# Fitting a nanobody to a bacterial toxin

A protein surface that mixes hydrophobic and charged groups poses two problems at once. Covering its nonpolar side chains releases water, which favors binding, but covering their polar neighbors is costly unless the binder replaces the hydrogen bonds that water supplied. The target here, a bacterial toxin, presents such a surface across its helices and an N-terminal strand.

Target sequence: MKNLKFSRQAVLDIEEIYLYGFINFGEGQADSYASRMQKNLEIISSNPDIGRLDSRINPAIHRFDFARHAIFYDVTDSEIIIIRILHITMDFLQHLSQN

The binder is a nanobody, a single antibody domain with three variable loops, CDR1 to CDR3.

Starting sequence: EVQLVESGGGLVQPGGSLRLSCAASRFTIMLAPMSWVRQAPGKGLEWIGRIRVGGGTDYNPSLKSLVTISRDNSKNTLYLQMNSLRAEDTATYYCARVATRSGAMDYWGQGTTVTVSS

None of these nanobodies has been made or assayed; all structures and binding effects are computed. Residues are numbered sequentially along each chain, without an antibody numbering scheme. Every mutation is in the binder, and each mutant is built from and compared with the template, the best design up to that point.

## The rim of the site

R26K exchanges one positive side chain for another in CDR1, where the arginine rests against target M1. The predicted interface is about as good as the template's, and R26 stays. Lysine keeps that contact and also reaches target N3, so an added contact need not bring a gain.

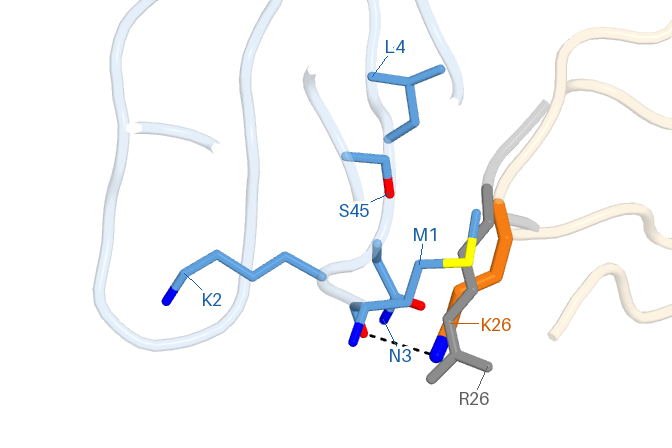
R26K beside target M1, N3 and L4, with the old side chain gray, the new one orange and target residues blue. Dashes in these pictures mark polar contacts in a single prediction; the discussion ignores those that don't recur across predictions.

The next mutant combines R26I, at the same contact with target M1, and M30Y, which replaces a CDR1 methionine lying on target V11 and I14. Introducing the pair sharply decreases predicted affinity. The mutant cannot be placed reliably on the toxin, so its contacts are unknown. A rigid ring may fit poorly where flexible methionine sits, but either mutation could be responsible.

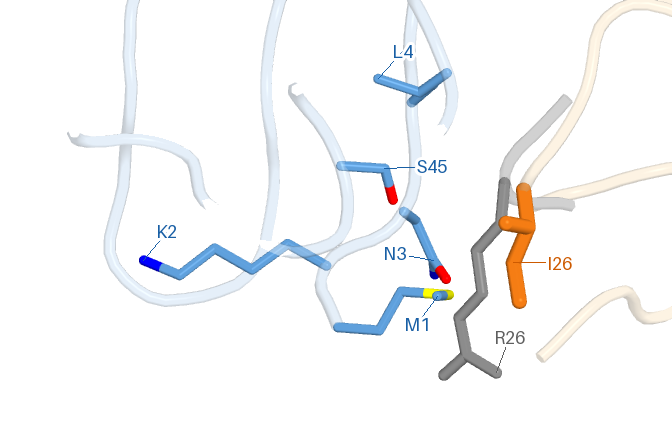
R26I near target M1, K2 and N3.

R26G removes the side chain that meets target M1, while G54V enlarges a CDR2 glycine that grazes target Y18. This mutant's modeled grip is far looser, and no dependable bound structure emerges. Glycine permits backbone angles that other residues resist, so adding or removing it could disturb either loop.

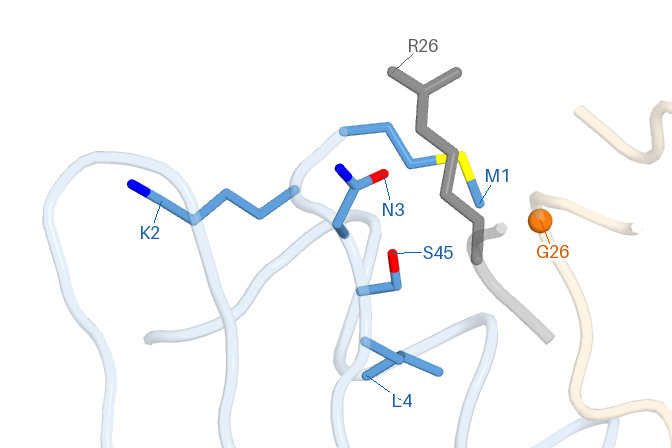
R26G with target M1 to L4 and S45.

R101Y changes a CDR3 arginine that has no lasting contact with the toxin. Here the mutation keeps predicted binding about steady and is not retained. Tyrosine finds no stable partner either, which probably explains the indifference.

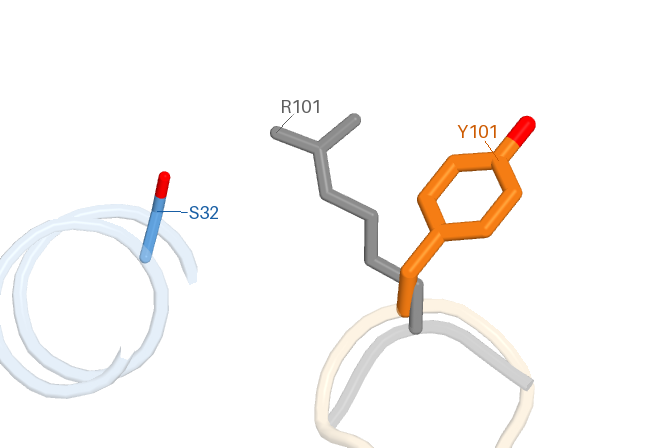
R101Y with target S32.

## CDR1 and the helical face

L31K puts lysine in place of a leucine nestled among target I14, A34, M37 and Q38. In the model it appears to impair binding severely. No reliable complex results, but burying a charge in these largely nonpolar surroundings would plausibly cost too much lost hydration.

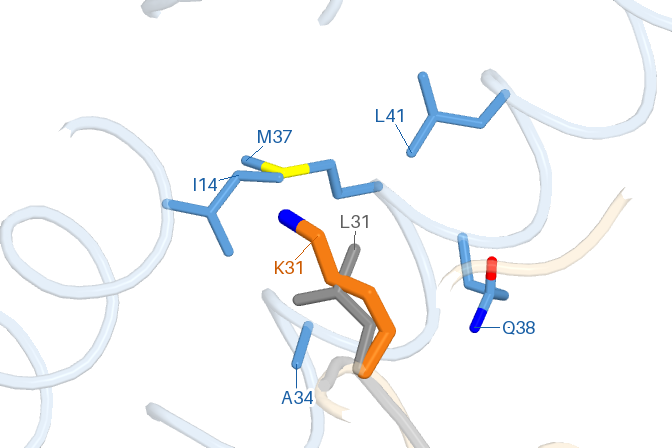
L31K, overlaid on the template's pose, among target I14, A34, M37 and Q38.

M30H replaces the methionine that covers target V11 and I14. With histidine present, predicted binding appears greatly diminished, and the nanobody's placement is uncertain. A polar, rigid ring probably suits these aliphatic neighbors less well than a pliable, nonpolar chain.

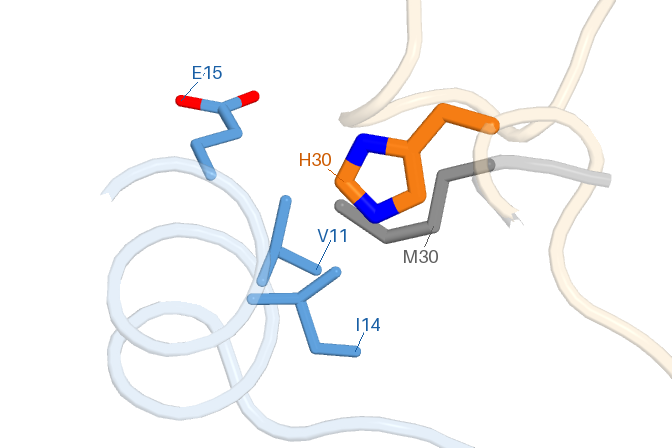
M30H beside target V11, I14 and E15.

L31F enlarges the leucine next to target A34 and M37, and R97L replaces a CDR3 arginine that forms a salt bridge with target E42. The predicted interface is far worse than the template's, with no trustworthy geometry to inspect. Crowding, the missing charge pair or both could account for it.

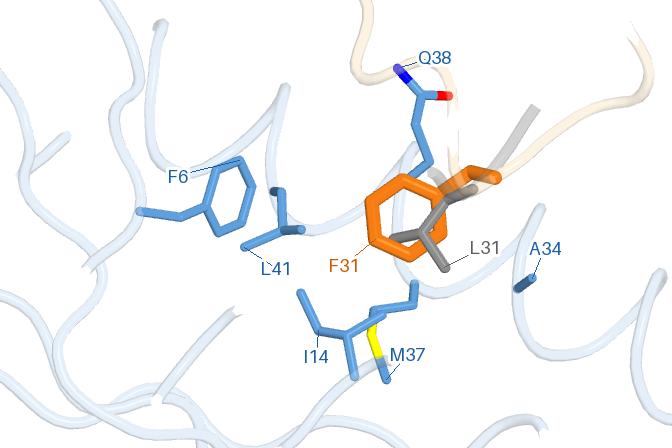
L31F among target I14, A34, M37 and Q38.

F27T and T28Y together move an aromatic ring one step along CDR1. In the template, still the starting design, F27 leans on target Q38 and E42, while T28 touches target F6 and makes a backbone hydrogen bond with target Q38. Introducing both increases predicted affinity, and this mutant becomes the template.

Binder Y28 keeps the backbone bond and spreads across target L4, F6, Q38 and L41. Binder T27 forms a hydrogen bond with target Q38, although binder L31 loses contact with target I14. Broader burial by the ring is a likely explanation, but this mutant alone cannot divide the credit.

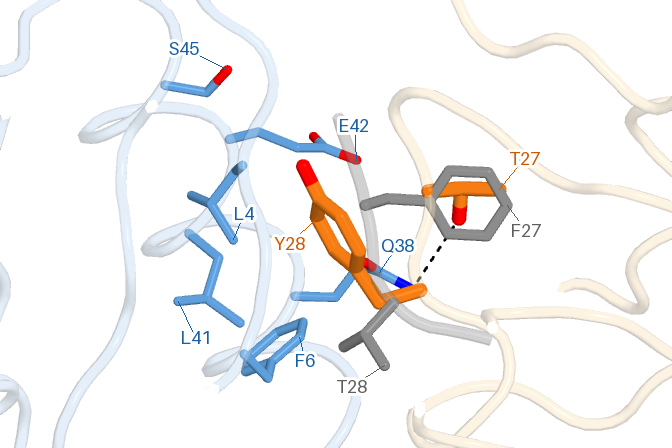
F27T and T28Y against target L4, F6, Q38, L41 and E42.

## The acidic flanks

V53R replaces a CDR2 valine resting on target Y18, and T100R replaces a CDR3 threonine against target D31. The mutant's predicted grip is much looser than before, and its position is unresolved. Nearby acids do not guarantee a gain from arginine, perhaps because its long side chain needs both room and a suitable angle.

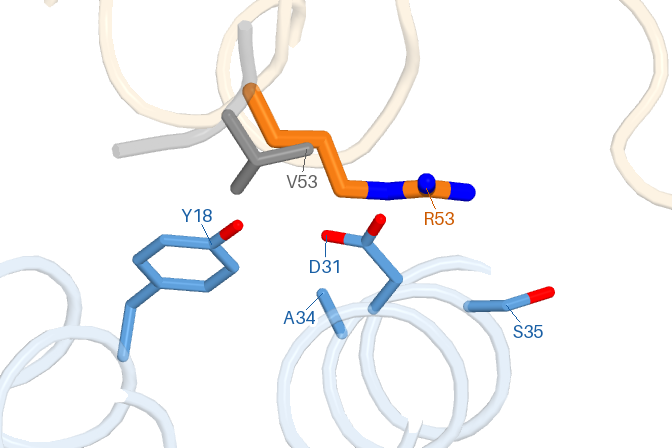
V53R near target Y18, D31, A34 and S35.

R26G strips away the side chain touching target M1, while T27F replaces the threonine bonded to target Q38. Here the pair lowers predicted binding steeply. Both new residues only skim the toxin, and binder Y28 trades its packing against target L4, Q38 and L41 for target V11 and I14. The loop seems to settle differently, possibly because glycine loosens it, though the mutations are not separated.

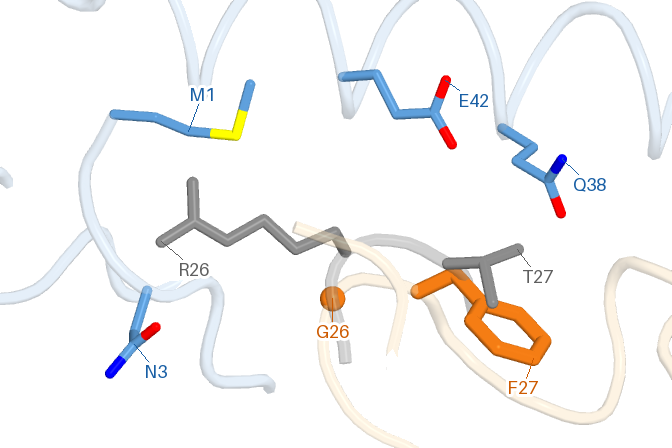
R26G and T27F with target M1, N3, Q38 and E42.

L31M alters the leucine against target A34, M37 and Q38, and R52K alters the CDR2 arginine that forms a salt bridge with target E27. Modeled together, they appear to impair binding greatly, leaving no credible bound arrangement. Hydrophobicity and charge are conserved, which suggests that shape or reach matters at one or both positions.

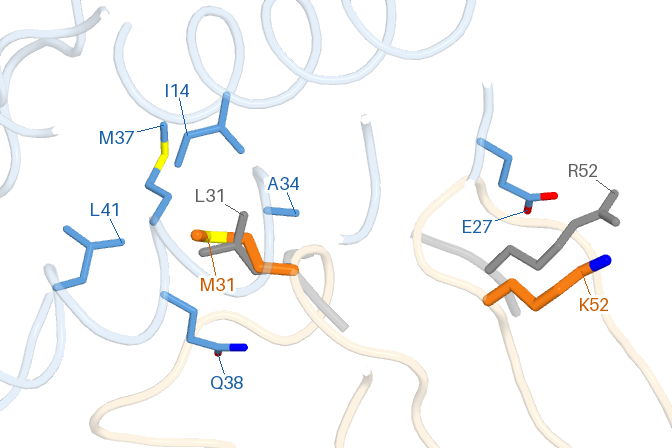
L31M and R52K with target E27, A34, M37 and Q38.

## The hydrophobic patch

Y28F removes the hydroxyl from the ring lying across target L4, F6, Q38 and L41. With phenylalanine present, modeled binding appears enhanced, and the mutation joins T27 in the template.

The ring now contacts target F6, V11 and I14, all of which binder M30 gives up, and the backbone bond to target Q38 survives. Binder T27 gains a hydrogen bond to target E42, which binder V2 also touches. Without a hydroxyl to satisfy, the ring can probably settle more comfortably among nonpolar groups.

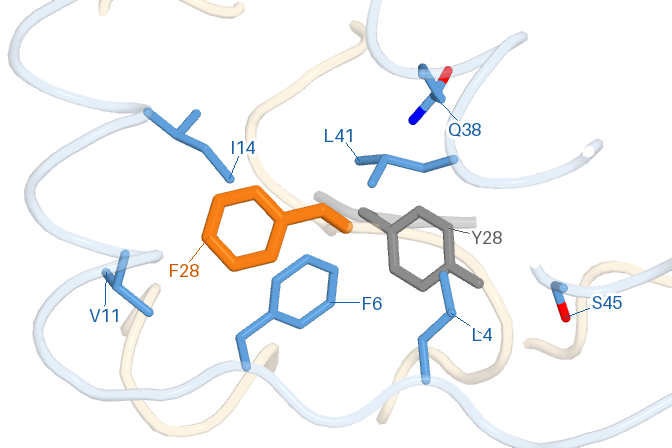
Y28F among target L4, F6, V11, I14 and Q38.

L31Q introduces an amide where leucine now meets target I14, A34, M37 and Q38, and G54L adds bulk to the glycine brushing target Y18. The predicted interface is far poorer than the template's, and no placement is convincing. Burial of a polar group and strain in CDR2 are both plausible causes.

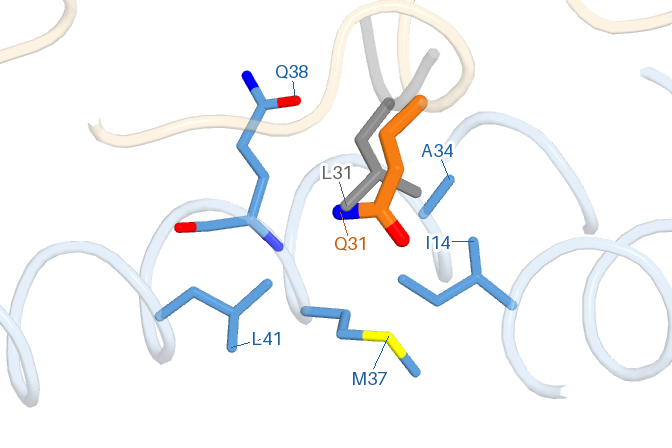
L31Q among target I14, A34, M37 and Q38.

F28T restores the original threonine in place of the ring covering target F6, V11 and I14. Introducing it decreases predicted affinity. Threonine keeps the backbone bond but packs only against target F6, while binder M30 returns to target V11 and I14 and leaves target Y18. Methionine apparently cannot make up for the missing ring.

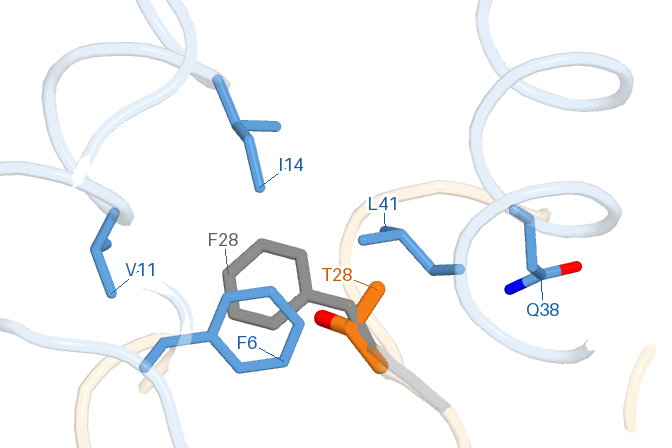
F28T beside target F6, V11, I14 and Q38.

## The polar border

V53W enlarges the valine against target Y18 and D31. It is paired with R97Y, replacing an arginine that now hydrogen-bonds to target Q38 as well as pairing with target E42. The mutant's computed grip is far looser, and its contacts cannot be assigned. Excess bulk or lost charge could be the cause.

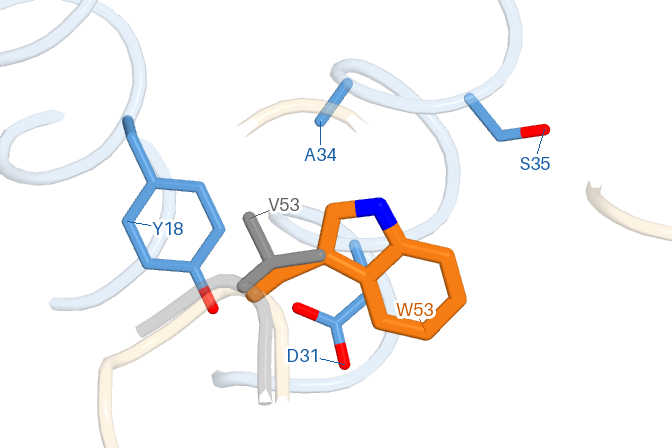
V53W near target Y18, D31, A34 and S35.

R26Q and R97L remove two positive charges, one by target M1 and the other by target Q38 and E42. Here the mutations lower predicted binding. Binder Q26 gains hydrogen bonds to target S45 and the backbone of target K2, but binder L97 scarcely reaches target Q38, and binder T27 loses its bonds to target Q38 and E42. The new bonds seem insufficient to repay the loss of that network and its salt bridge.

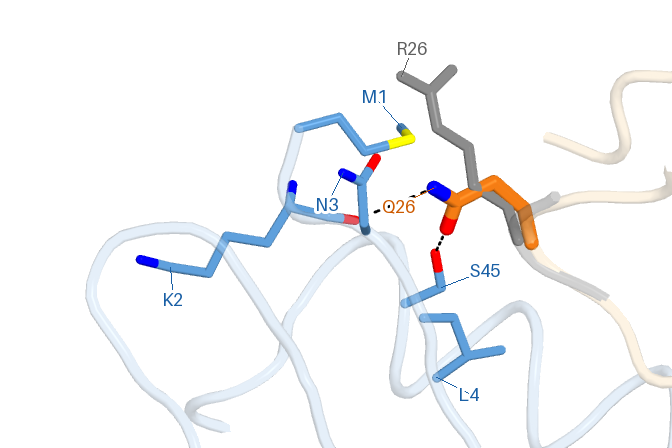
R26Q with target M1, K2 and S45.

T27F, on its own, replaces the threonine bonded to target Q38 and E42. In the model it appears to leave binding essentially unaffected, so T27 stays. Phenylalanine lies against the same two residues, while binder V2 parts from target E42 and binder R97 from target Q38. Packing by the ring may offset the lost interactions.

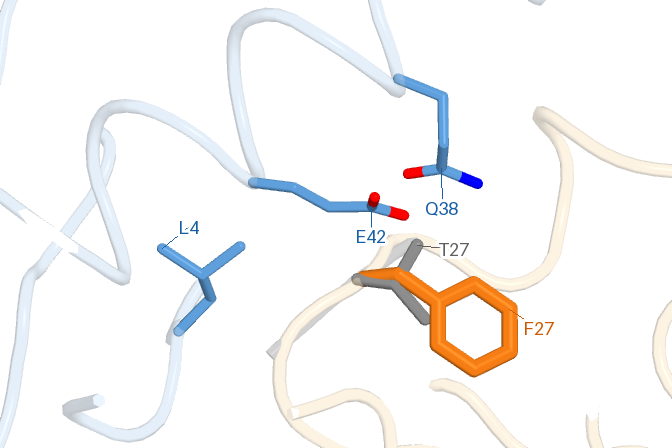
T27F beside target L4, Q38 and E42.

## The whole interface

The best design carries F27T and T28F, the latter reached by way of tyrosine. It is predicted to bind far better than the starting nanobody, although confidence in its modeled interface is only moderate.

Final sequence: EVQLVESGGGLVQPGGSLRLSCAASRTFIMLAPMSWVRQAPGKGLEWIGRIRVGGGTDYNPSLKSLVTISRDNSKNTLYLQMNSLRAEDTATYYCARVATRSGAMDYWGQGTTVTVSS

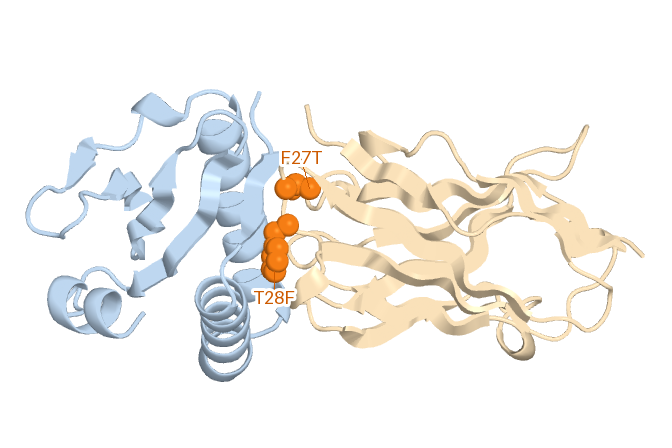
The final complex, with the target pale blue, the binder pale orange and the changed side chains, T27 and F28, as orange spheres.

The predictions favor a hydrophobic center supplied by CDR1. Phenylalanine at binder position 28, covering target F6, V11 and I14, does better than tyrosine or threonine. Beside it they favor leucine at 31 and methionine at 30, which ends up against target E15 and Y18. With F28 in place, position 27 accepts either threonine or phenylalanine.

Around that center, the favored design keeps binder R97 paired with target E42, binder R52 with target E27 and binder N73 with target E15, along with small residues at binder positions 53 and 54. These preferences are less certain, because N73 is never varied and the others change only in double mutants. The predictions argue against lysine at 31 and histidine at 30 and, more tentatively, against glycine at 26, added bulk in CDR2 and giving up the flanking salt bridges.